# Mutating an antibody Fv against a bacterial glutaredoxin family protein

The target is a glutaredoxin family protein from Gammaproteobacteria, and the site spans parts of its helices and neighbouring loops. The binder is an antibody Fv.

Target sequence: MKALQLMVREGCHLCDEFEDLLEHHPLGSQFELERVVINNRADLEALYGTKVPVLLGESSEICHYFIDQKALKEYLLSA

Starting Fv: VH: EVQLVESGGGLVQPGGSLRLSCAASEFIFDDYFMSWVRQAPGKGLEWVSVISNAGDTNYADSVKGRFTISRDSSKNTLYLQMNSLRAEDTAVYYCARVSGASGFDYWGQGTLVTVSS VL: DIQMTQPPSPLFASVGDRVTITCRASQSIWILLAWYQQKPGKAPKLLIYKASNLQSGVPSRFSGSGSETEFTLTISSLQPDDFATYYCQQLDSGPFTFGQGTKVEIK

Predicted structure:
């Protein structure tokens, strides 16, 4: 079971769709998702504000804007 | 209703350049990704390029290095700069609004680009 | 790149027919597939997104099904307005490729 974080902004329809896709993802049993809202967090806004939605693994970005099925599968299959 | 209006198409010689514009109205332009899709006469649809609401870009291999997608929030306008044009670039060029993984939900009427000597 | 394959065109049909159009992806795209209708001289129009969701304003005689690599657009009872070319598109990863199109023509 791997831990993933999704950086989102409130009012972001693309972020909402990305989260919904992850919640219904066929590999959903292999990860736990933490939704991280960046609104009013200056440090997170500086890092992710122009890139949301951003899907992060433990040490690196998996993808942003669109789900990248290949990148997600490769991350989940890694040690 | 969302409106997208392309302009700037025309006849150009091989190796020439052309800039297409797409004027957007009736939605919050800065909330959406935008894309160009082309269709050669009598042929199917070919995806060309996408730009995020933050300005990040991606291109089809057939146009990489020759085409540049851009946007101007102050004018609610999407652009496609086309350089080093070839005969195979002859097509109707559509701009489209990208609704994430939900597809391209609104399209303009298209503008014809003809590359011919 | 993910290749999208549709059966050879044209598909001949009569008003009232049940019409089925298939689309195959060269690799799994889960449900990240859209269907478009295009009439001559007009822009494409989104019909179905995420394989099976009907776009607002599209008649209920249109439906979509499938997942992974095989997808189907169905018109339950063909109407005169439905003679058009239909494209599938994958939205899994760039480049966001289209099928070559299936033209539905009057029999």
């Amino acid at each position: 079971m791997k831990a993933l974080q999704l950086m989102v902004r409130e009012g972001c329809h693309l972020c909402d769709e990305f989260e919904d896709l992850l919640e219904h993802h066929p590999l959903g049993s292999q990860f736990e998702l933490e939704r991280v809202v960046i609104n009013n967090r200056a440090d997170l806004e500086a890092l992710y504000g122009t890139k949301v939605p951003v899907l992060l693994g433990e040490s690196s970005e998996i993808c942003h804007y669109f789900i990248d099925q290949k990148a997600l599968k490769e991350y989940l299959l890694s040690a | 209703e969302v409106q997208l209006v392309e302009s700037g198409g025309g006849l150009v010689q091989p190796g020439g350049s052309l800039r297409l514009s797409c004027a957007a109205s009736e939605f919050i332009f800065d909330d959406y990704f935008m894309s160009w899709v082309r269709q050669a006469p009598g042929k199917g649809l070919e995806w060309v390029s996408v730009i995020s609401n933050a300005g990040d870009t991606n291109y089809a291999d057939s146009v990489k290095g020759r085409f540049t997608i851009s946007r101007d929030s102050s004018k609610n306008t999407l652009y496609l700069q086309m350089n080093s044009l070839r005969a195979e670039d002859t097509a109707v060029y559509y701009c489209a609004r990208v609704s994430g993984a939900s597809g391209f939900d609104y399209w303009g009427q298209g503008t014809l680009v003809t590359v011919s000597s | 790149d993910i290749q999208m394959t549709q059966p050879p065109s044209p598909l001949f049909a009569s008003v009232g027919d049940r019409v089925t159009i298939t689309c195959r992806a060269s690799q799994s795209i889960w449900i990240l597939l859209a269907w478009y209708q295009q009439k001559p001289g007009k822009a494409p129009k989104l019909l179905i997104y995420k394989a099976s969701n009907l776009q607002s304003g599209v008649p209920s005689r249109f439906s979509g099904s499938g997942s992974e690599t095989e997808f189907t657009l169905t018109i339950s009872s063909l109407q005169p307005d439905d003679f058009a070319t239909y494209y599938c598109q994958q939205l899994d990863s760039g480049p966001f490729t289209f099928g070559q199109g299936t033209k539905v023509e009057i029999k």

All structures and binding effects described here are computed predictions, and none has been measured. Numbering is sequential along each chain, and binder residues are marked heavy or light.

In the starting model, target Tyr65 hydrogen bonds with heavy Ser52 and Asp56, while target Phe66 rests against heavy Phe33, heavy Val98 and light Phe96. Target Glu17 takes hydrogen bonds from heavy Ala101 and Ser102 and forms a salt bridge with light Lys50. Light Trp30 lies across target Leu21, His24, His25 and Pro26. Each candidate is built on the running best and compared with it.

## Heavy S52G

Heavy S52G, in CDR-H2, is predicted to be deleterious. The serine touches target Tyr65 and hydrogen bonds to it, whereas the glycine candidate cannot be placed reliably on the target. Removing the side chain may leave Tyr65 unsupported and loosen the loop. The starting design remains the running best.

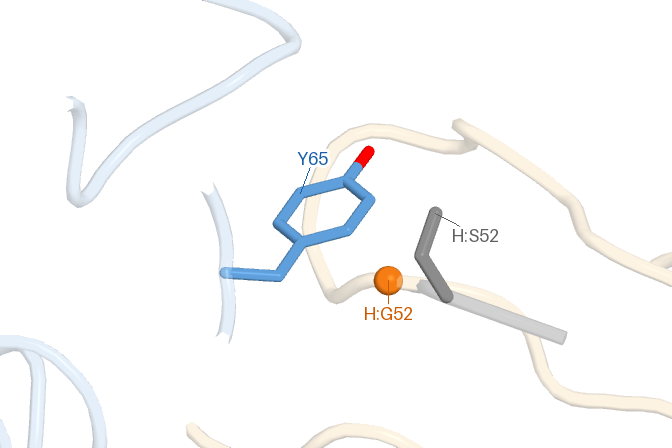
Heavy S52G beside target Tyr65, with the old side chain in gray, the new residue in orange and the target in blue. The close-ups each come from a single predicted structure, whose polar contacts are dashed; some don't hold up in repeat predictions, and the text doesn't count them.

## Heavy Y32Q + light F96W

The combination of heavy Y32Q + light F96W is predicted to be neutral. In CDR-H1, glutamine gives up the tyrosine's contact with target His13. In CDR-L3, tryptophan meets target Phe66 as phenylalanine does. Heavy Ser102 also loses its backbone bond to target Glu17, and light Lys50 its contact with target Leu21. Either these losses cost little or the larger ring offsets them. Neither mutation is kept.

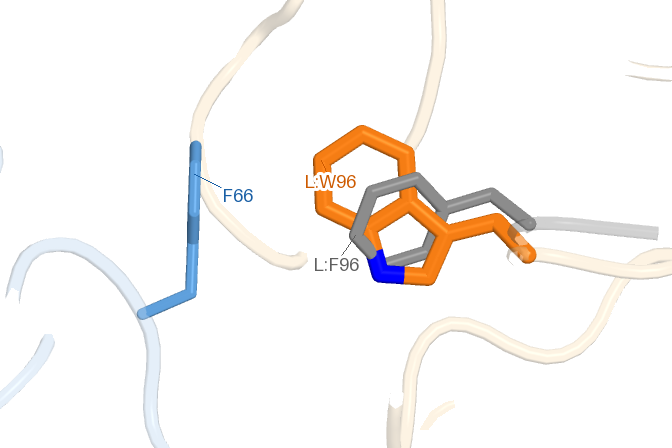
Light F96W beside target Phe66.

## Heavy D56R + S99Y

Heavy D56R + S99Y is predicted to be strongly deleterious. Heavy Asp56, in CDR-H2, lies against target Tyr65 and hydrogen bonds to it, while heavy Ser99, in CDR-H3, only grazes target Glu17. No dependable complex emerges after the change. Arginine cannot stand in for a carboxylate as an acceptor, and tyrosine may crowd CDR-H3, so either could be responsible. Both are dropped.

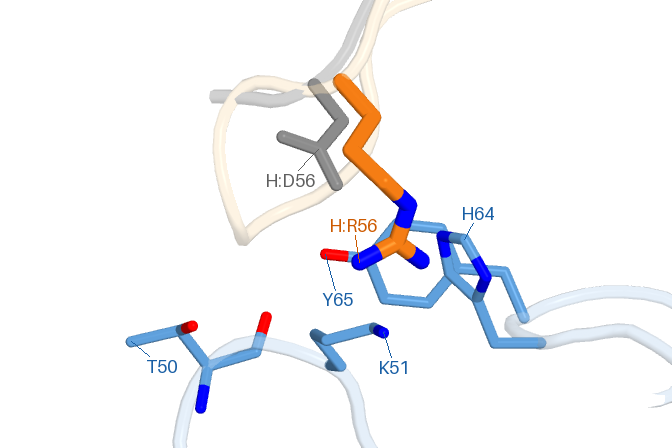
Heavy D56R laid onto the earlier design's pose, with target Thr50, Lys51, His64 and Tyr65.

## Heavy S52M + A54S

Together, the CDR-H2 mutations heavy S52M + A54S are predicted to be beneficial. Methionine gives up the serine's hydrogen bond to target Tyr65 but reaches both Tyr65 and Phe66, and its flexible thioether is well suited to aromatic rings. Heavy Ser54 keeps the alanine's contact with target Thr50 and adds hydrogen bonds to that residue's backbone and to Tyr65.

The polar role appears to move from heavy position 52 to 54, though neither mutation can be credited alone. Both enter the running best.

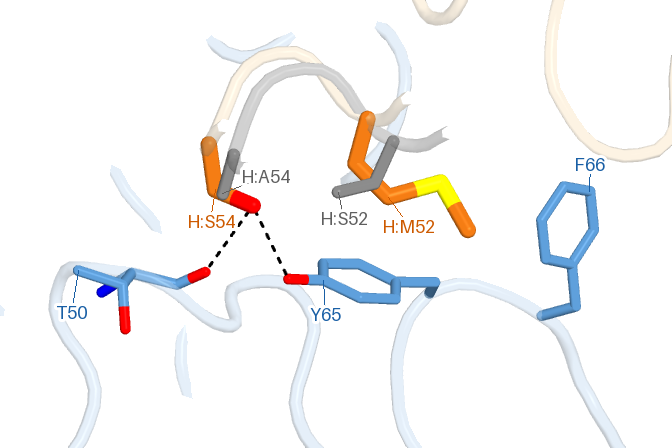
Heavy S52M + A54S with target Thr50, Tyr65 and Phe66.

## Heavy S99N

For heavy S99N, the prediction is neutral. The serine brushes target Leu14 and Glu17, and asparagine makes a hydrogen bond to target His13. That bond may only repay the cost of taking polar groups away from water. The running best keeps serine.

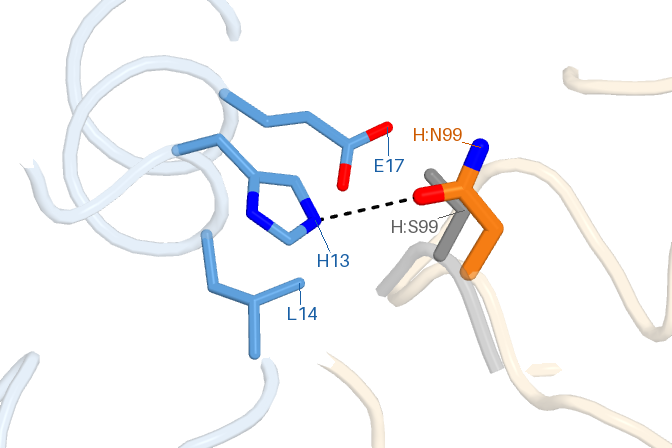
Heavy S99N near target His13, Leu14 and Glu17.

## Light L32Y

Light L32Y, in CDR-L1, is predicted to be highly deleterious. Leucine fits against target Leu21 and Gln69, and with tyrosine the binding arrangement becomes uncertain. The longer, rigid side chain probably needs more room than this spot offers, and leucine stays.

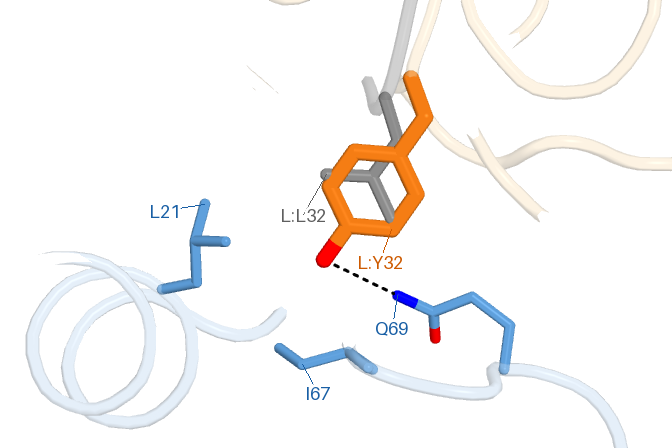
Light L32Y with target Leu21, Ile67 and Gln69.

## Light L91F

A neutral effect is predicted for light L91F, in CDR-L3. Leucine hardly reaches target Phe66, and phenylalanine makes no consistent target contact, although light Leu32 picks up target Ile67. Extra hydrophobic bulk seems to offer little when it does not meet the target. The mutation is left behind.

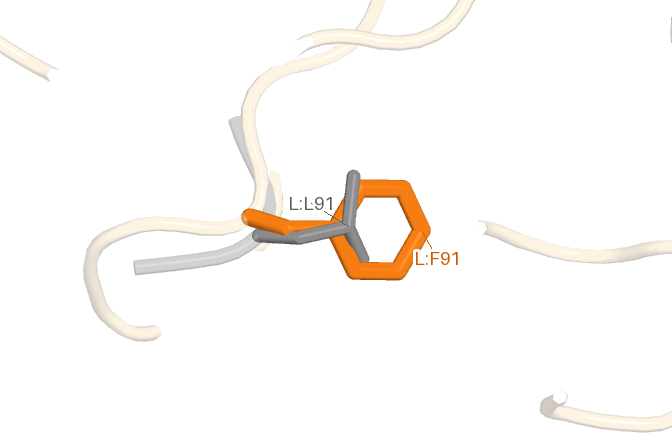
Light L91F, with no target residue close enough to be drawn.

## Light W30Y

Light W30Y, in CDR-L1, is predicted to be strongly beneficial. In the running best, tryptophan covers target Leu21, His24, His25, Pro26 and Gln69. Tyrosine retains most of that packing and adds hydrogen bonds to the backbone of target Leu21 and His24. Backbone groups near a helix end often lack partners within the helix, which may make this a good place for a hydroxyl.

Nearby, light Ile31 gains contact with target Leu21, and light Leu32 shifts from target Gln69 to Ile67. Heavy Ala101 also settles against target Glu17. This candidate becomes the running best.

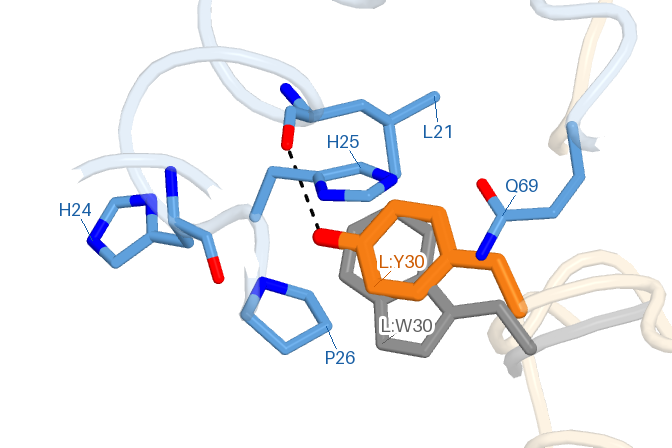
Light W30Y among target Leu21, His24, His25, Pro26 and Gln69.

## Heavy S102Y + light I31D

Pairing heavy S102Y + light I31D is predicted to be severely deleterious. Heavy Ser102, in CDR-H3, bonds to target Glu17 through both backbone and side chain, and light Ile31, in CDR-L1, touches target Leu21. The candidate has no trustworthy pose. A bulky ring could disrupt the bonds to Glu17, and a carboxylate is a poor neighbour for leucine, but their effects cannot be separated. Neither is retained.

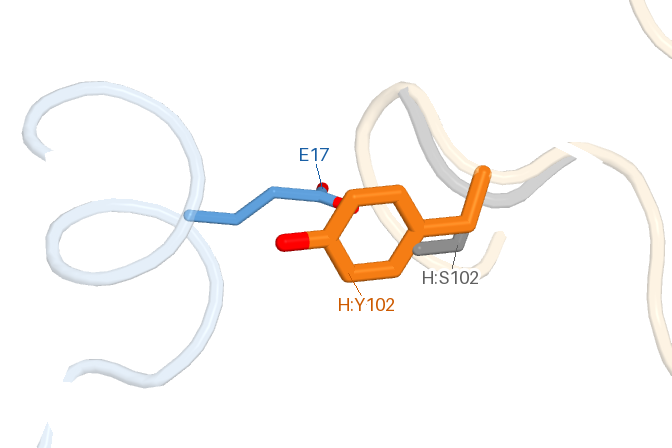
Heavy S102Y laid onto the earlier design's pose, beside target Glu17.

## Heavy S102R

Heavy S102R is predicted to be deleterious. Arginine replaces the serine's hydrogen bonds to target Glu17 with packing and a salt bridge. Meanwhile, heavy Ala101 loses its backbone bond and packing with Glu17, and light Lys50 leaves target Leu21. The new charge pair apparently cannot make up for the close fit that a small residue allows. The running best is unchanged.

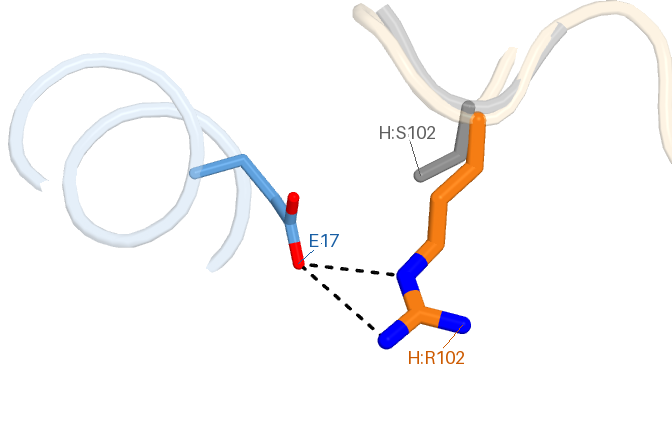
Heavy S102R beside target Glu17.

## Heavy D56S + S99Q

With heavy D56S + S99Q, the predicted effect is strongly deleterious. The aspartate bonds to target Tyr65, while heavy Ser99 only skims target Leu14 and Glu17. The new model is too uncertain to assign contacts. Since asparagine is tolerated at heavy position 99, losing the aspartate is the likelier cause, though glutamine may contribute. Both mutations are discarded.

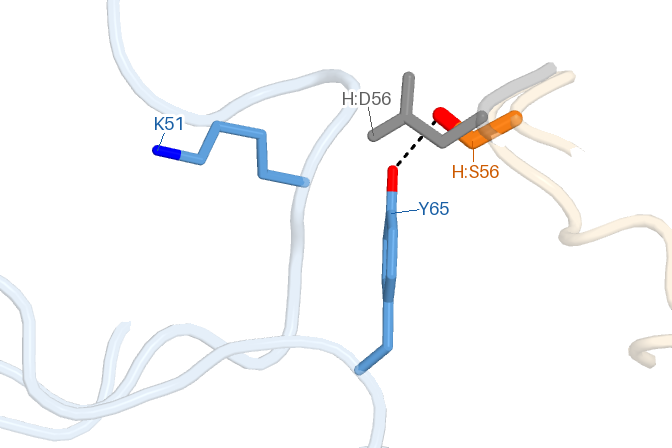
Heavy D56S with target Lys51 and Tyr65.

## Light Y30R

Light Y30R is predicted to be highly deleterious. Tyrosine supplies packing and hydrogen bonds around target Leu21 and His24, and the arginine candidate finds no convincing pose. Arginine can donate hydrogen bonds too, but its flexible, charged chain probably cannot reproduce the ring's fit. Tyrosine stays.

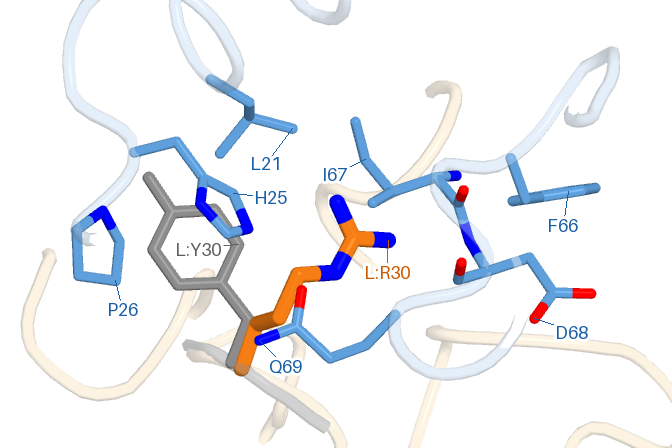
Light Y30R laid onto the earlier design's pose, with target residues including Leu21, His25, Pro26 and Gln69.

## Heavy D56Y + light S93D

The prediction for heavy D56Y + light S93D is strongly deleterious. Beforehand, heavy Asp56 bonds to target Tyr65 and light Ser93, in CDR-L3, just reaches target Asp68. Afterwards, the Fv cannot be positioned with confidence. Tyrosine may be too large for the aspartate's place, and the new light Asp93 may repel target Asp68. The pair is not carried forward.

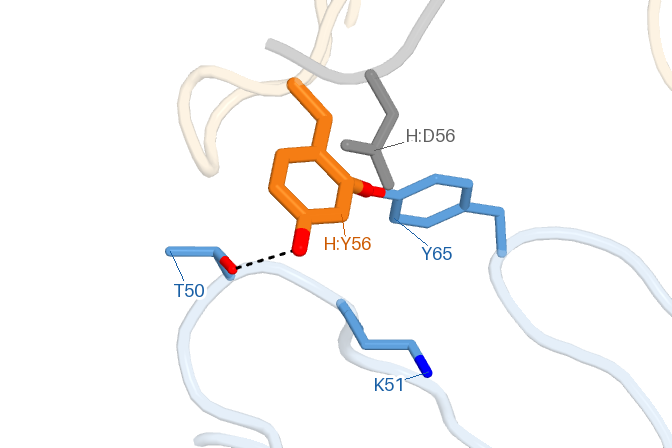
Heavy D56Y near target Thr50, Lys51 and Tyr65.

## Light Y30F

Light Y30F is predicted to be severely deleterious. Phenylalanine preserves the contacts with target Leu21, His25, Pro26 and Gln69, but the hydrogen bonds to the backbone of Leu21 and His24 disappear. Because only the hydroxyl is removed, this is good evidence that those bonds underlie tyrosine's modelled advantage. The running best keeps tyrosine.

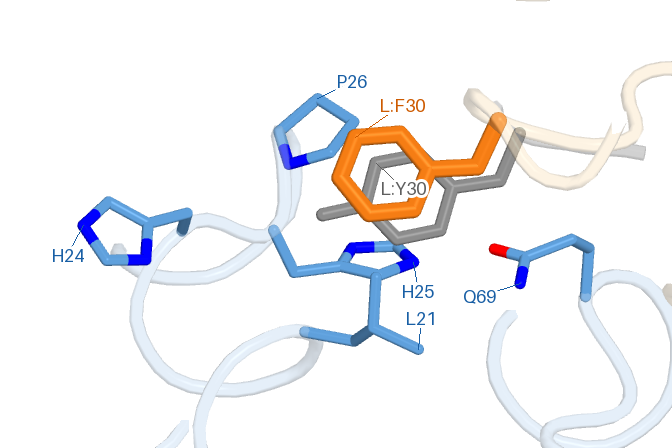
Light Y30F among target Leu21, His24, His25, Pro26 and Gln69.

## Light P95T

Light P95T, in CDR-L3, is predicted to be beneficial. Neither proline nor threonine makes lasting contact with the target. However, light Ser93 gains a backbone-to-backbone hydrogen bond with target Ile67 and rests against target Asp68, and light Lys50 gains packing with target Glu17. Heavy Tyr32 loses target His13, and heavy Ala101 loses its packing with Glu17.

The effect looks indirect: releasing proline's backbone constraint may let the loop approach the target more closely. The mutation joins the running best.

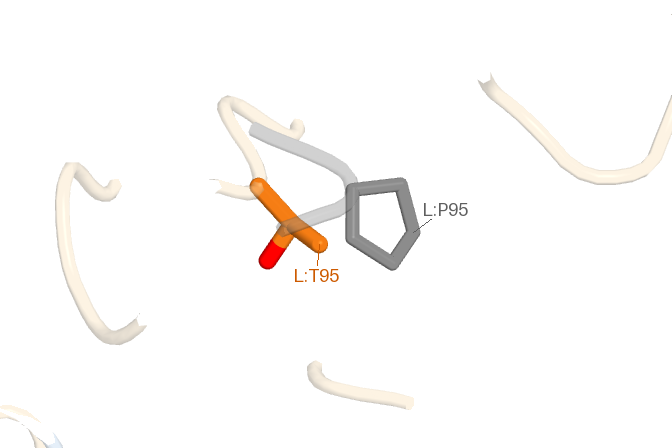
Light P95T, with no target residue near enough to be drawn.

## Heavy S52M + A54S with light W30Y + P95T

The best design overall carries these four mutations. Together they are predicted to be strongly beneficial relative to the start, and the interface is modelled with confidence.

Final Fv: VH: EVQLVESGGGLVQPGGSLRLSCAASEFIFDDYFMSWVRQAPGKGLEWVSVIMNSGDTNYADSVKGRFTISRDSSKNTLYLQMNSLRAEDTAVYYCARVSGASGFDYWGQGTLVTVSS VL: DIQMTQPPSPLFASVGDRVTITCRASQSIYILLAWYQQKPGKAPKLLIYKASNLQSGVPSRFSGSGSETEFTLTISSLQPDDFATYYCQQLDSGTFTFGQGTKVEIK

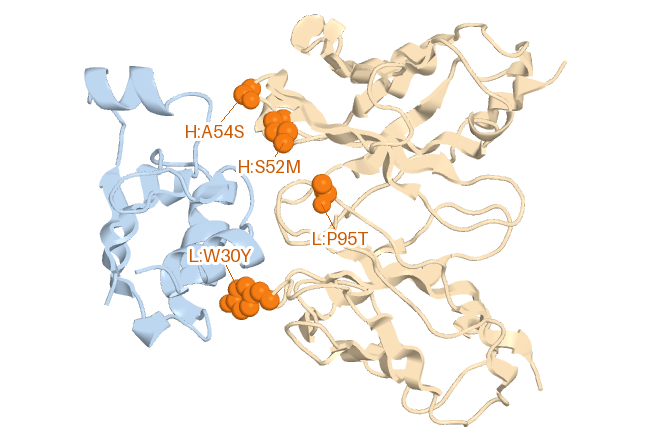
The whole final complex, with the target in pale blue, the binder in pale orange and the side chains that differ from the start as orange spheres.

## What this target wants from a binder

Around target Leu21, His24, His25 and Pro26, the predictions favor a ring that can also hydrogen bond to the backbone. Tyrosine at light position 30 outperforms tryptophan, phenylalanine and arginine, with aliphatic light Ile31 and Leu32 helping to cover Leu21.

At target Tyr65 and Phe66, they favor hydrophobic packing from heavy Phe33, heavy Met52 and light Phe96, alongside short hydrogen-bonding side chains at heavy Ser54 and Asp56. Every candidate replacing that aspartate fares far worse, although each carries a second mutation.

At target Glu17, they favor backbone bonds from heavy Ala101 and Ser102, the serine's small hydroxyl side chain, and a positive charge from light Lys50. Near target Ile67, threonine is preferred to proline at light position 95, apparently because it lets light Ser93 pair with the target backbone.

The predictions argue against glycine at heavy position 52, bulky replacements for light Leu32 or heavy Ser102, and losing the hydroxyl of light Tyr30. Acidic residues at light positions 31 and 93 are also suspect, though they appear only alongside other mutations.